Nanobody variants against a PadR family regulator

The target is a PadR family transcriptional regulator from Thermotogaceae.

Target sequence: MRHCHGHGMGRGGHFLEALVLLLIAEEPAHGYEIAKKLSELGVGFEGVGPMGNLYRLLARLEAEGLVQSEWDVLGGGPARRMYRITEDGKQRLSFLADRLRFQKNLLEEFFKRYEQLFGQGRE

Starting nanobody, numbered sequentially rather than by an antibody scheme: QLQLVESGGGLVQAGGSMRLSCAASRNIGSFIAGWHRQAPGKQRELVAKIYSDWGRYADSVKGRFTISRDNTKNTVYLQMNSLKVEDTAVYYCAASESKSGKIYWGQGTQVTVSS

Predicted complex (target, then binder):
């Protein structure tokens, strides 16, 4: 089941990539809209401005063929790139989701054993 | 070269419904397509746009208008329900070519909502 060698990629980056792909898969979006949705989920970027980190990730995803962008000039404001997920992107997202599900199940097992050992936590 | 031709406009009573069609001279499935309108004395404004299968709408028409398309017929539709007098305008079909961002316009179709 783990034949793809999960790779243990940086866990924050692994989750962030999966979340960005998920948001784009839900509907095509401009980069600033993705940044807004991430902020609403409480996800932020450290070190550089939120847009800088996000645009580097989007550029990598597009270079890998996982998303595709088009110019959107119909809005009457500045032209902006609108991103959509590709079939390869959906496959990557499915792989990442499976890995995240494994991590979720492992965390659940950890807390089950921890609580059995030290008693229940507060409600 | 891309030609866009609107149809379906006309006179309608307030509260009524109307469907606009925009026939494209070739496949525009990869384009961002949409509808703009221009009321007398006002600037042209985006009403709705569609990318892939997702539609987006101006606040003034949300819940009343639905954009859709049929790529087998190279046609984009705007279903307009619960029409108001302030929806009176010339409606223009538009499409944005994916890589260049070049925008193509139709000639427009008049929609008049009478009270």
């Amino acid at each position: 089941m783990r034949h793809c060698h999960g790779h243990g990629m940086g866990r924050g980056g692994h989750f962030l990539e999966a979340l960005v792909l998920l948001l784009i898969a839900e509907e095509p979006a401009h980069g600033y809209e993705i940044a807004k949705k991430l902020s609403e989920l409480g996800v932020g970027f450290e070190g550089v401005g939120p847009m800088g980190n996000l645009y580097r990730l989007l550029a990598r995803l597009e270079a890998e063929g996982l998303v595709q962008s088009e110019w959107d000039v119909l809005g009457g404001g500045p032209a902006r790139r609108m991103y959509r997920i590709t079939e390869d992107g959906k496959q990557r997202l499915s792989f990442l989701a499976d890995r995240l599900r494994f991590q979720k199940n492992l965390l659940e097992e950890f807390f089950k054993r921890y609580e059995q050992l030290f008693g229940q936590g507060r409600e | 070269q891309l030609q866009l031709v609107e149809s379906g406009g006309g006179l309608v009573q307030a509260g009524g419904s109307m469907r606009l069609s925009c026939a494209a001279s070739r496949n525009i499935g990869s384009f961002i397509a949409g509808w703009h309108r221009q009321a007398p004395g006002k600037q042209r404004e985006l009403v709705a746009k569609i990318y892939s299968d997702w539609g987006r709408y101006a606040d003034s028409v949300k819940g009343r208008f639905t954009i859709s398309r049929d790529n087998t017929k190279n046609t984009v539709y705007l279903q307009m329900n619960s029409l108001k007098v302030e929806d009176t305008a010339v409606y223009y079909c538009a499409a944005s070519e994916s890589k260049s961002g070049k925008i193509y316009w139709g000639q427009g179709t008049q929609v008049t909502v009478s009270s």

All structures and changes in binding described here are computed predictions, not laboratory measurements.

1. The first trial pairs Tyr51→Trp in the binder's CDR2 with Ile103→Pro in CDR3. Tyr51 lies against the target's Pro28, Glu70, Met82 and Arg84, hydrogen bonding to the last, while Ile103 touches target Val73 and Leu74. The double mutant should bind far more avidly than the starting design, and becomes the reference. Trp51 gives up that side-chain hydrogen bond but extends its reach to target Gln68, Ser69 and Tyr83; Pro103 keeps only Val73. The broader ring probably covers the target's strands better, though either change could contribute.

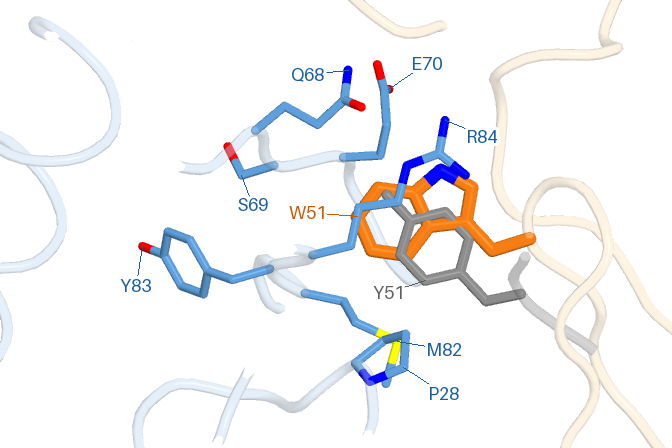
Tyr51→Trp, with the old side chain gray, the new one orange, and target residues including Pro28, Glu70, Met82 and Arg84 blue. Here and below, any dashes link polar atoms that lie close in one sampled model; a bond that most other predictions lack is treated as absent in the text.

2. Ile32→Leu alters a CDR1 residue nestled against target Glu70, Asp72 and Met82. Set against the reference, the variant is predicted to be far inferior in binding. No reliable pose emerges, so there are no new contacts to read. Since the two side chains are isomers, I suspect the position of the branch matters.

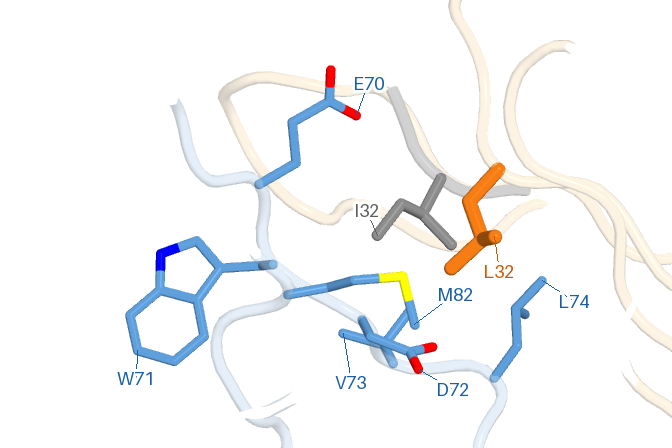
Ile32→Leu beside target residues Glu70 to Leu74 and Met82.

3. Ile32→Tyr comes with Trp54→Ile. The binder's Ile32 meets target Glu70, Asp72 and Met82, and its Trp54, in CDR2, covers target Glu27, Pro28 and Met82. With both changes, predicted binding weakens sharply. The complex cannot be placed with confidence. Crowding at 32 and lost aromatic surface at 54 are both plausible causes.

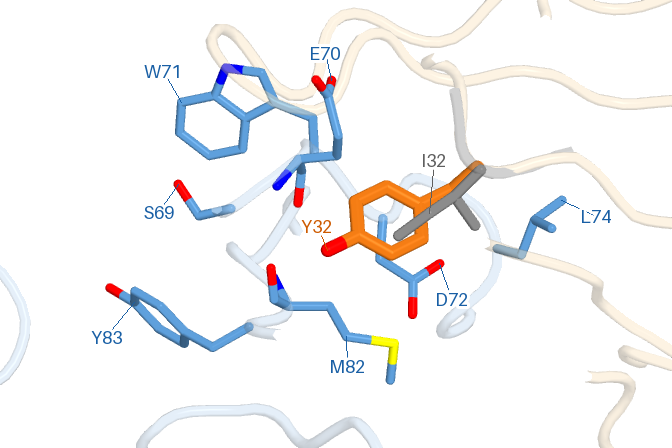
Ile32→Tyr, laid onto the reference's pose, near target Glu70, Asp72 and Met82.

4. Pro103→Tyr replaces the CDR3 proline resting on target Val73. Bearing this substitution, the binder is expected to bind much less strongly. Its placement is uncertain, but a large aromatic ring may not fit here, or may disturb the shape of the loop.

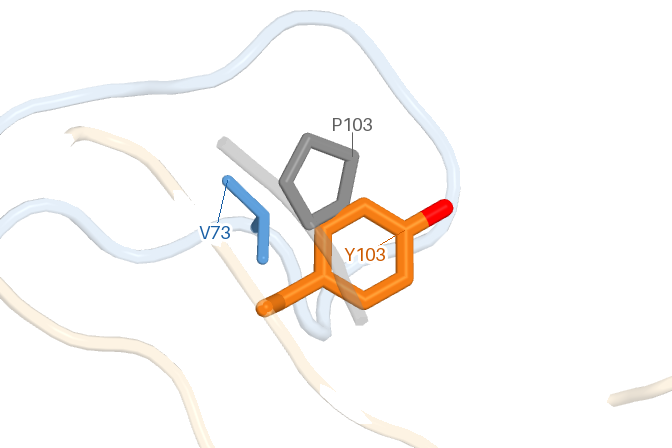
Pro103→Tyr next to target Val73.

5. This trial combines Ser52→Leu and Gly101→Pro. Ser52 in CDR2 hydrogen bonds to target Arg84, and Gly101 in CDR3 grazes target Trp71, Val73 and Ala79. For the pair, the model expects binding to rise, and both changes enter the reference. Leu52 now leans on Arg84 and Pro101 on Trp71. Proline may both stiffen the loop and offer a nonpolar face to the indole, although its share of the gain is not isolated.

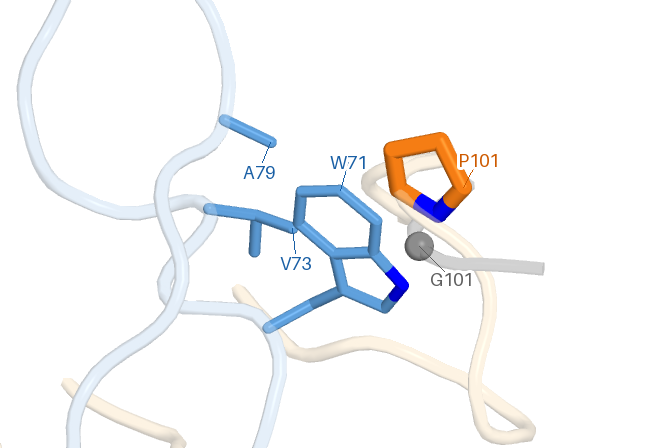
Gly101→Pro with target Trp71, Val73 and Ala79.

6. Phe31→Ile and Ser96→Tyr change a CDR1 residue lying on target Glu70 and a CDR3 residue touching target Val73. This mutant should bind less avidly than the reference. Ile31 scarcely reaches Glu70, whereas Tyr96 spreads over target Trp71, Asp72, Val73 and Ala79. Meanwhile the binder's His36 loses its hydrogen bond to the target's Leu74 backbone, and its Lys49 and Pro103 lose packing on the same loop. The tyrosine may be gaining contacts at its neighbors' expense.

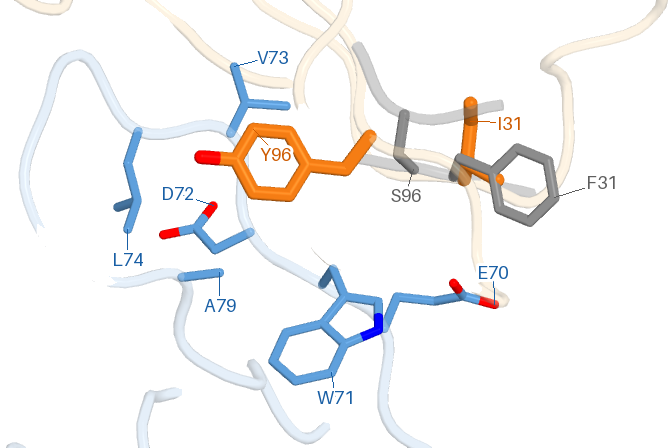
Ser96→Tyr and Phe31→Ile alongside target Glu70 to Leu74 and Ala79.

7. Phe31→Ser, made alone, removes the ring that lies on target Glu70. Compared with the reference, its computed binding is superior, and it becomes the new reference. Ser31 itself hardly touches the target, but the binder's Ser98 gains a hydrogen bond to target Glu70, and its Lys99 bonds to target Ser69 and Glu70. The effect looks indirect: less bulk in CDR1 may let CDR3 settle against this strand.

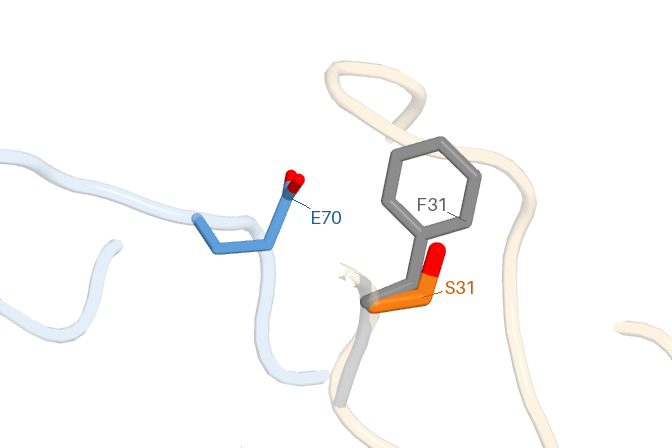
Phe31→Ser near target Glu70.

8. Gly34→Arg is paired with Lys99→Arg. Gly34 in CDR1 brushes target Leu74; Lys99 in CDR3 forms a salt bridge with Glu62 on a target helix, besides its bonds to Ser69 and Glu70. With the two arginines, modelled binding weakens. Arg34 bridges to target Asp72 and contacts Val73 and Leu74, but the binder's His36 and Lys49 lose their hold on Leu74. Arg99 keeps the lysine's interactions while approaching the target's positively charged Arg81. Crowding, repulsion or both could be responsible.

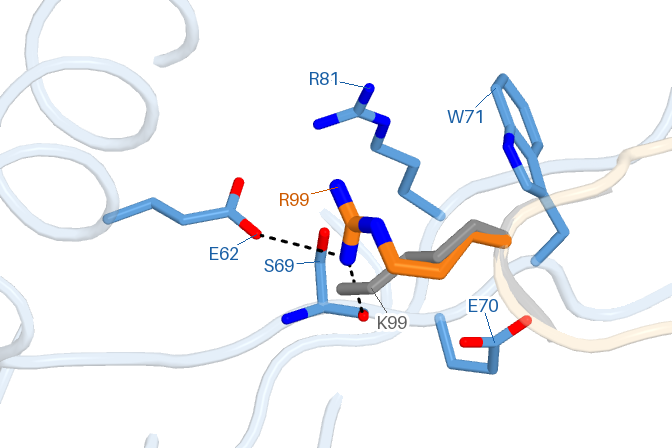
Lys99→Arg among target Glu62, Ser69, Glu70 and Arg81.

9. Ser98→Met removes the CDR3 hydroxyl that hydrogen bonds to target Glu70. Carrying methionine, the binder is predicted to bind with about the same strength, and the reference keeps serine. Met98 makes only glancing contact with Glu70, which suggests the hydrogen bond is worth little, perhaps because water can replace it.

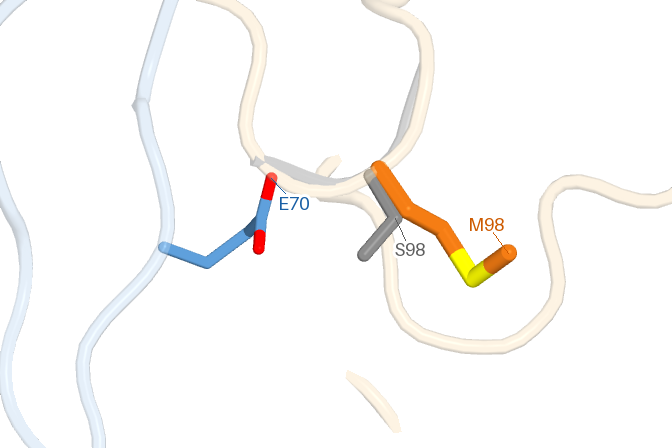
Ser98→Met beside target Glu70.

10. Trp51→Ala accompanies Lys99→Leu. The binder's Trp51 spans target Pro28 and the strand segments Gln68 to Glu70 and Met82 to Arg84; its Lys99 bonds to target Glu62, Ser69 and Glu70. Here the model expects binding to fall steeply. Ala51 reaches only Pro28, and Leu99 retains only the backbone bond to Glu70. The binder's Ile32 and Trp54 also leave target Met82, and its Asp53 loses a salt bridge to target Arg84. Removing the indole probably hollows out this patch, though the leucine may contribute.

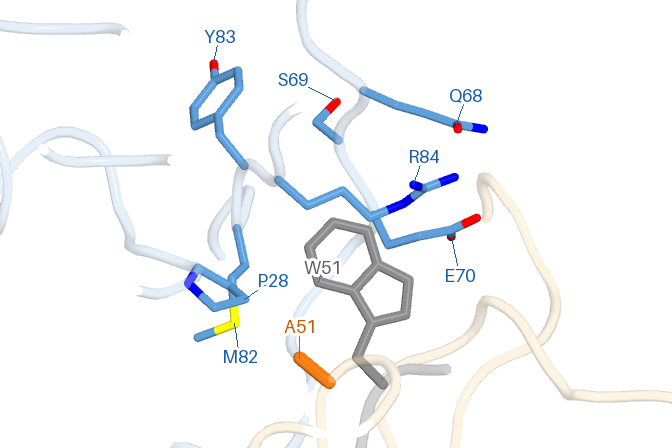
Trp51→Ala facing target Pro28, Gln68 to Glu70 and Met82 to Arg84.

11. Trp51→Tyr returns the starting residue to that same patch, together with Arg56→Asp. Arg56 in CDR2 forms salt bridges with target Glu27 and Glu33 and hydrogen bonds to the target's Pro28 backbone. The mutant should bind less tightly than the reference. Tyr51 covers less of the strands, the bridge from binder Asp53 goes, and Asp56 finds no lasting partner. A carboxylate seems poorly suited to two neighboring glutamates, but its effect cannot be separated from that of the smaller ring.

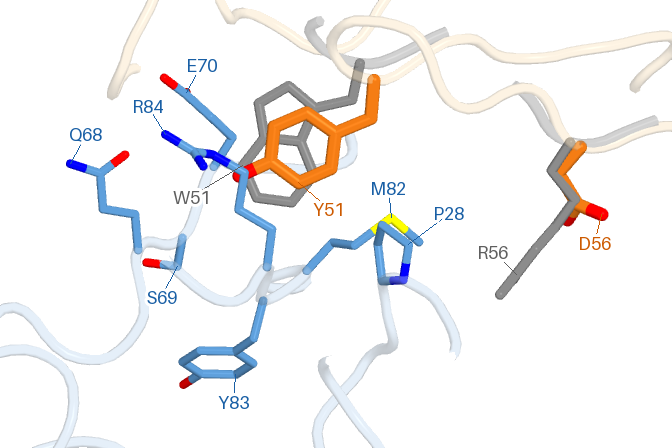
Trp51→Tyr and Arg56→Asp, with target residues including Pro28, Glu70, Met82 and Arg84.

12. Leu52→Gly and Ser100→Thr alter the binder's leucine on target Arg84 and a CDR3 serine that skims target Glu70, Trp71 and Val73. Set against the reference, the variant is essentially indistinguishable in predicted binding and is not kept. Gly52 barely meets Arg84, and Thr100 only brushes Trp71. The leucine's packing appears dispensable, which hints that Pro101 matters more in trial 5.

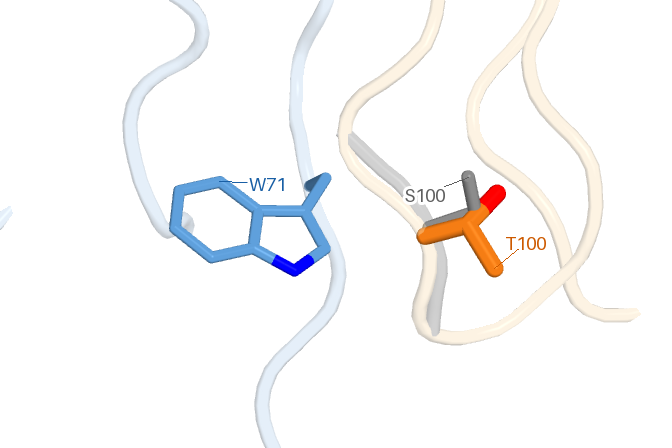
Ser100→Thr near target Trp71.

13. Ser30→Pro in CDR1 and Ala94→Val in CDR3 change residues in faint contact with target Glu70 and Leu74, respectively. With both, computed binding holds steady, and the reference stands. Pro30 stays at the margin, while Val94 now packs against Leu74. That extra nonpolar contact brings no evident benefit in this pairing.

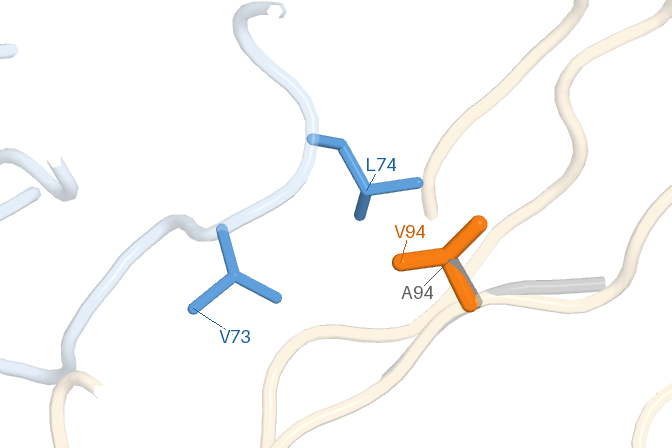
Ala94→Val beside target Val73 and Leu74.

14. Ile32→Met is combined with Pro103→Glu. The isoleucine sits against target Glu70, Asp72 and Met82, and the proline against target Val73. Bearing these substitutions, the binder is expected to bind less strongly. Met32 trades Glu70 for target Trp71, Glu103 still touches Val73, and binder Ser98 loses its hydrogen bond. A flexible chain may fill the isoleucine's site less snugly, and a charge may suit valine poorly; either could explain the result.

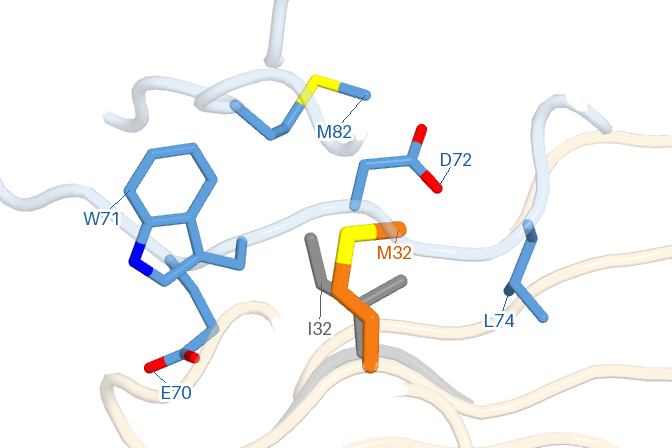
Ile32→Met among target Glu70, Trp71, Asp72, Leu74 and Met82.

15. Leu52→Thr and Lys102→Asn replace the leucine resting on target Arg84 and a CDR3 lysine that just reaches target Val73. For these changes, the model expects binding to hold, and neither is carried forward. Thr52 hydrogen bonds to Arg84, as the original serine does, and Asn102 remains peripheral. Position 52 again seems tolerant.

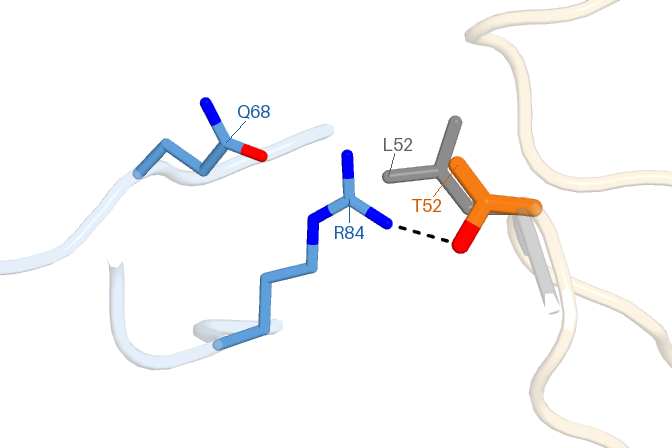
Leu52→Thr with target Gln68 and Arg84.

16. Lys99→Gly removes the side chain that pairs with target Glu62 and hydrogen bonds to the target's Ser69 backbone. The mutant should bind much as the reference does, so lysine stays. Only the bond from the binder's backbone to target Glu70 survives. The side-chain interactions apparently add little, which points toward Trp51→Ala as the main cause in trial 10.

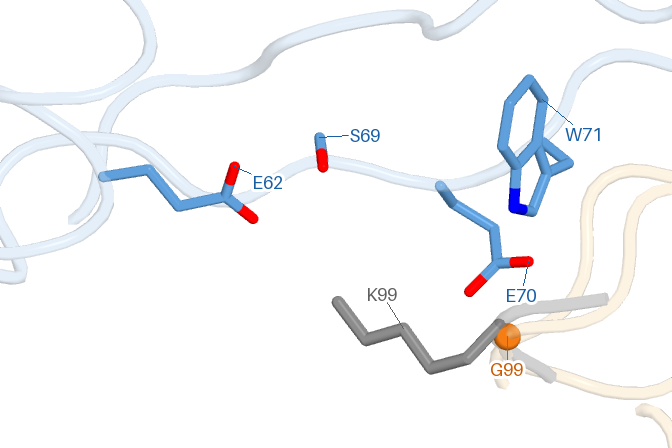
Lys99→Gly near target Glu62, Ser69, Glu70 and Trp71.

17. Ser96→Gln lengthens the small CDR3 residue touching target Val73. Compared with the reference, its predicted binding is inferior. Gln96 hydrogen bonds to target Glu70 and to the backbone of target Trp71 and Val73, while target Leu74 gains contact with binder Ile32 and loses it with binder Lys49. The contacts alone do not explain the decline. As with tyrosine here, added bulk may shift the target's loop.

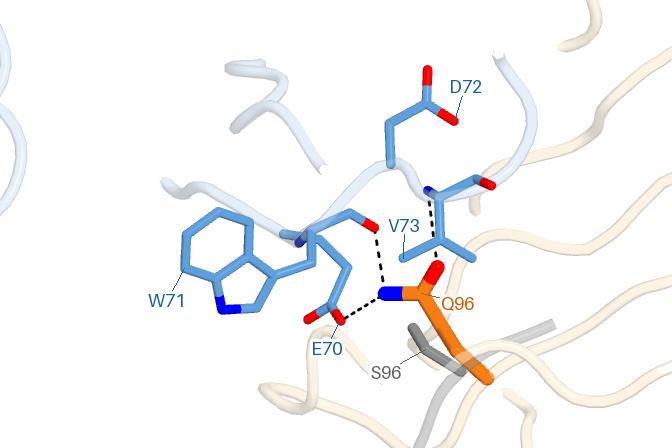
Ser96→Gln alongside target Glu70 to Val73.

18. Trp51→Lys replaces the indole spanning target Pro28, Gln68 to Glu70 and Met82 to Arg84. With lysine, modelled binding weakens greatly, and no trustworthy pose is found. A narrow, charged chain presumably cannot cover this broad surface, and it may also be repelled by target Arg84.

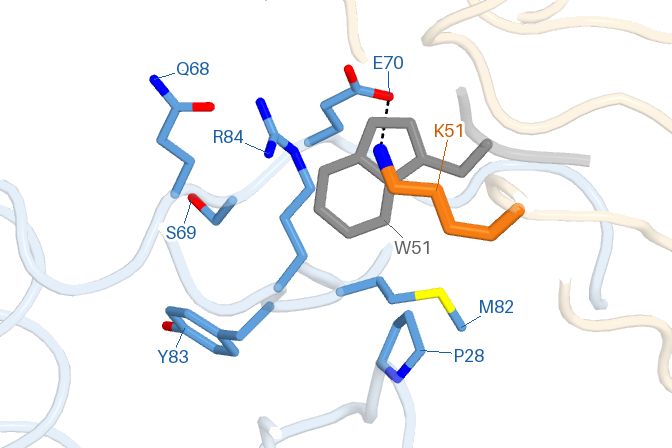
Trp51→Lys facing target residues including Pro28, Glu70, Met82 and Arg84.

The best design overall is the reference established in trial 7. It carries Phe31→Ser, Tyr51→Trp, Ser52→Leu, Gly101→Pro and Ile103→Pro, has a confidently modelled interface, and is predicted to bind far better than the start.

Final sequence: QLQLVESGGGLVQAGGSMRLSCAASRNIGSSIAGWHRQAPGKQRELVAKIWLDWGRYADSVKGRFTISRDNTKNTVYLQMNSLKVEDTAVYYCAASESKSPKPYWGQGTQVTVSS

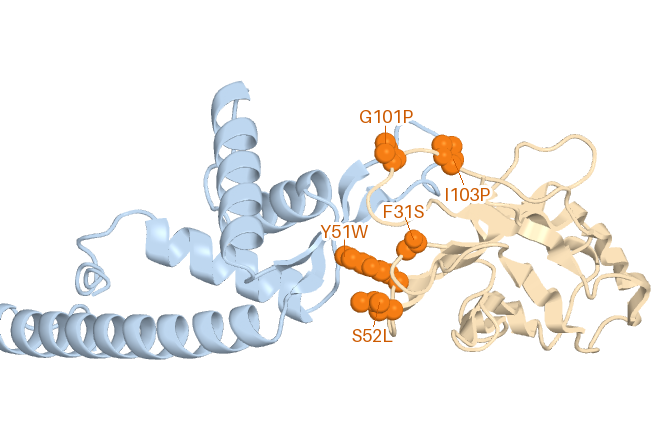
The final complex, with the target pale blue, the binder pale orange and the side chains that differ from the start as orange spheres.

The predictions favor a binder with a broad aromatic side chain at position 51, tryptophan being the best of those tried, laid across the target's strands and Pro28. Beside it they favor isoleucine at 32, where even leucine is poorly tolerated. The binder's Trp54 and Arg56 complement the region around target Glu27, Pro28 and Glu33, although each is changed only in combination. Its His36 and Lys49 hold target Leu74, and Lys49 and Asp53 pair with target Asp72 and Arg84; these three binder positions are never varied.

Around this core, the predictions prefer compact residues: serine at binder positions 31 and 96, and prolines at 101 and 103 against target Trp71 and Val73, though each proline arrives with another change. Binder positions 52, 98 and 99 can lose side-chain contacts at little predicted cost, and 30, 94, 100 and 102 accept the changes tried.

The things to avoid are small or positively charged residues at 51, tyrosine at 103 and bulk at 96, and probably also bulk at 34 and an acid at 56. Extra contacts are no guarantee of better predicted binding, particularly when they come with a looser hold on the target's Leu74.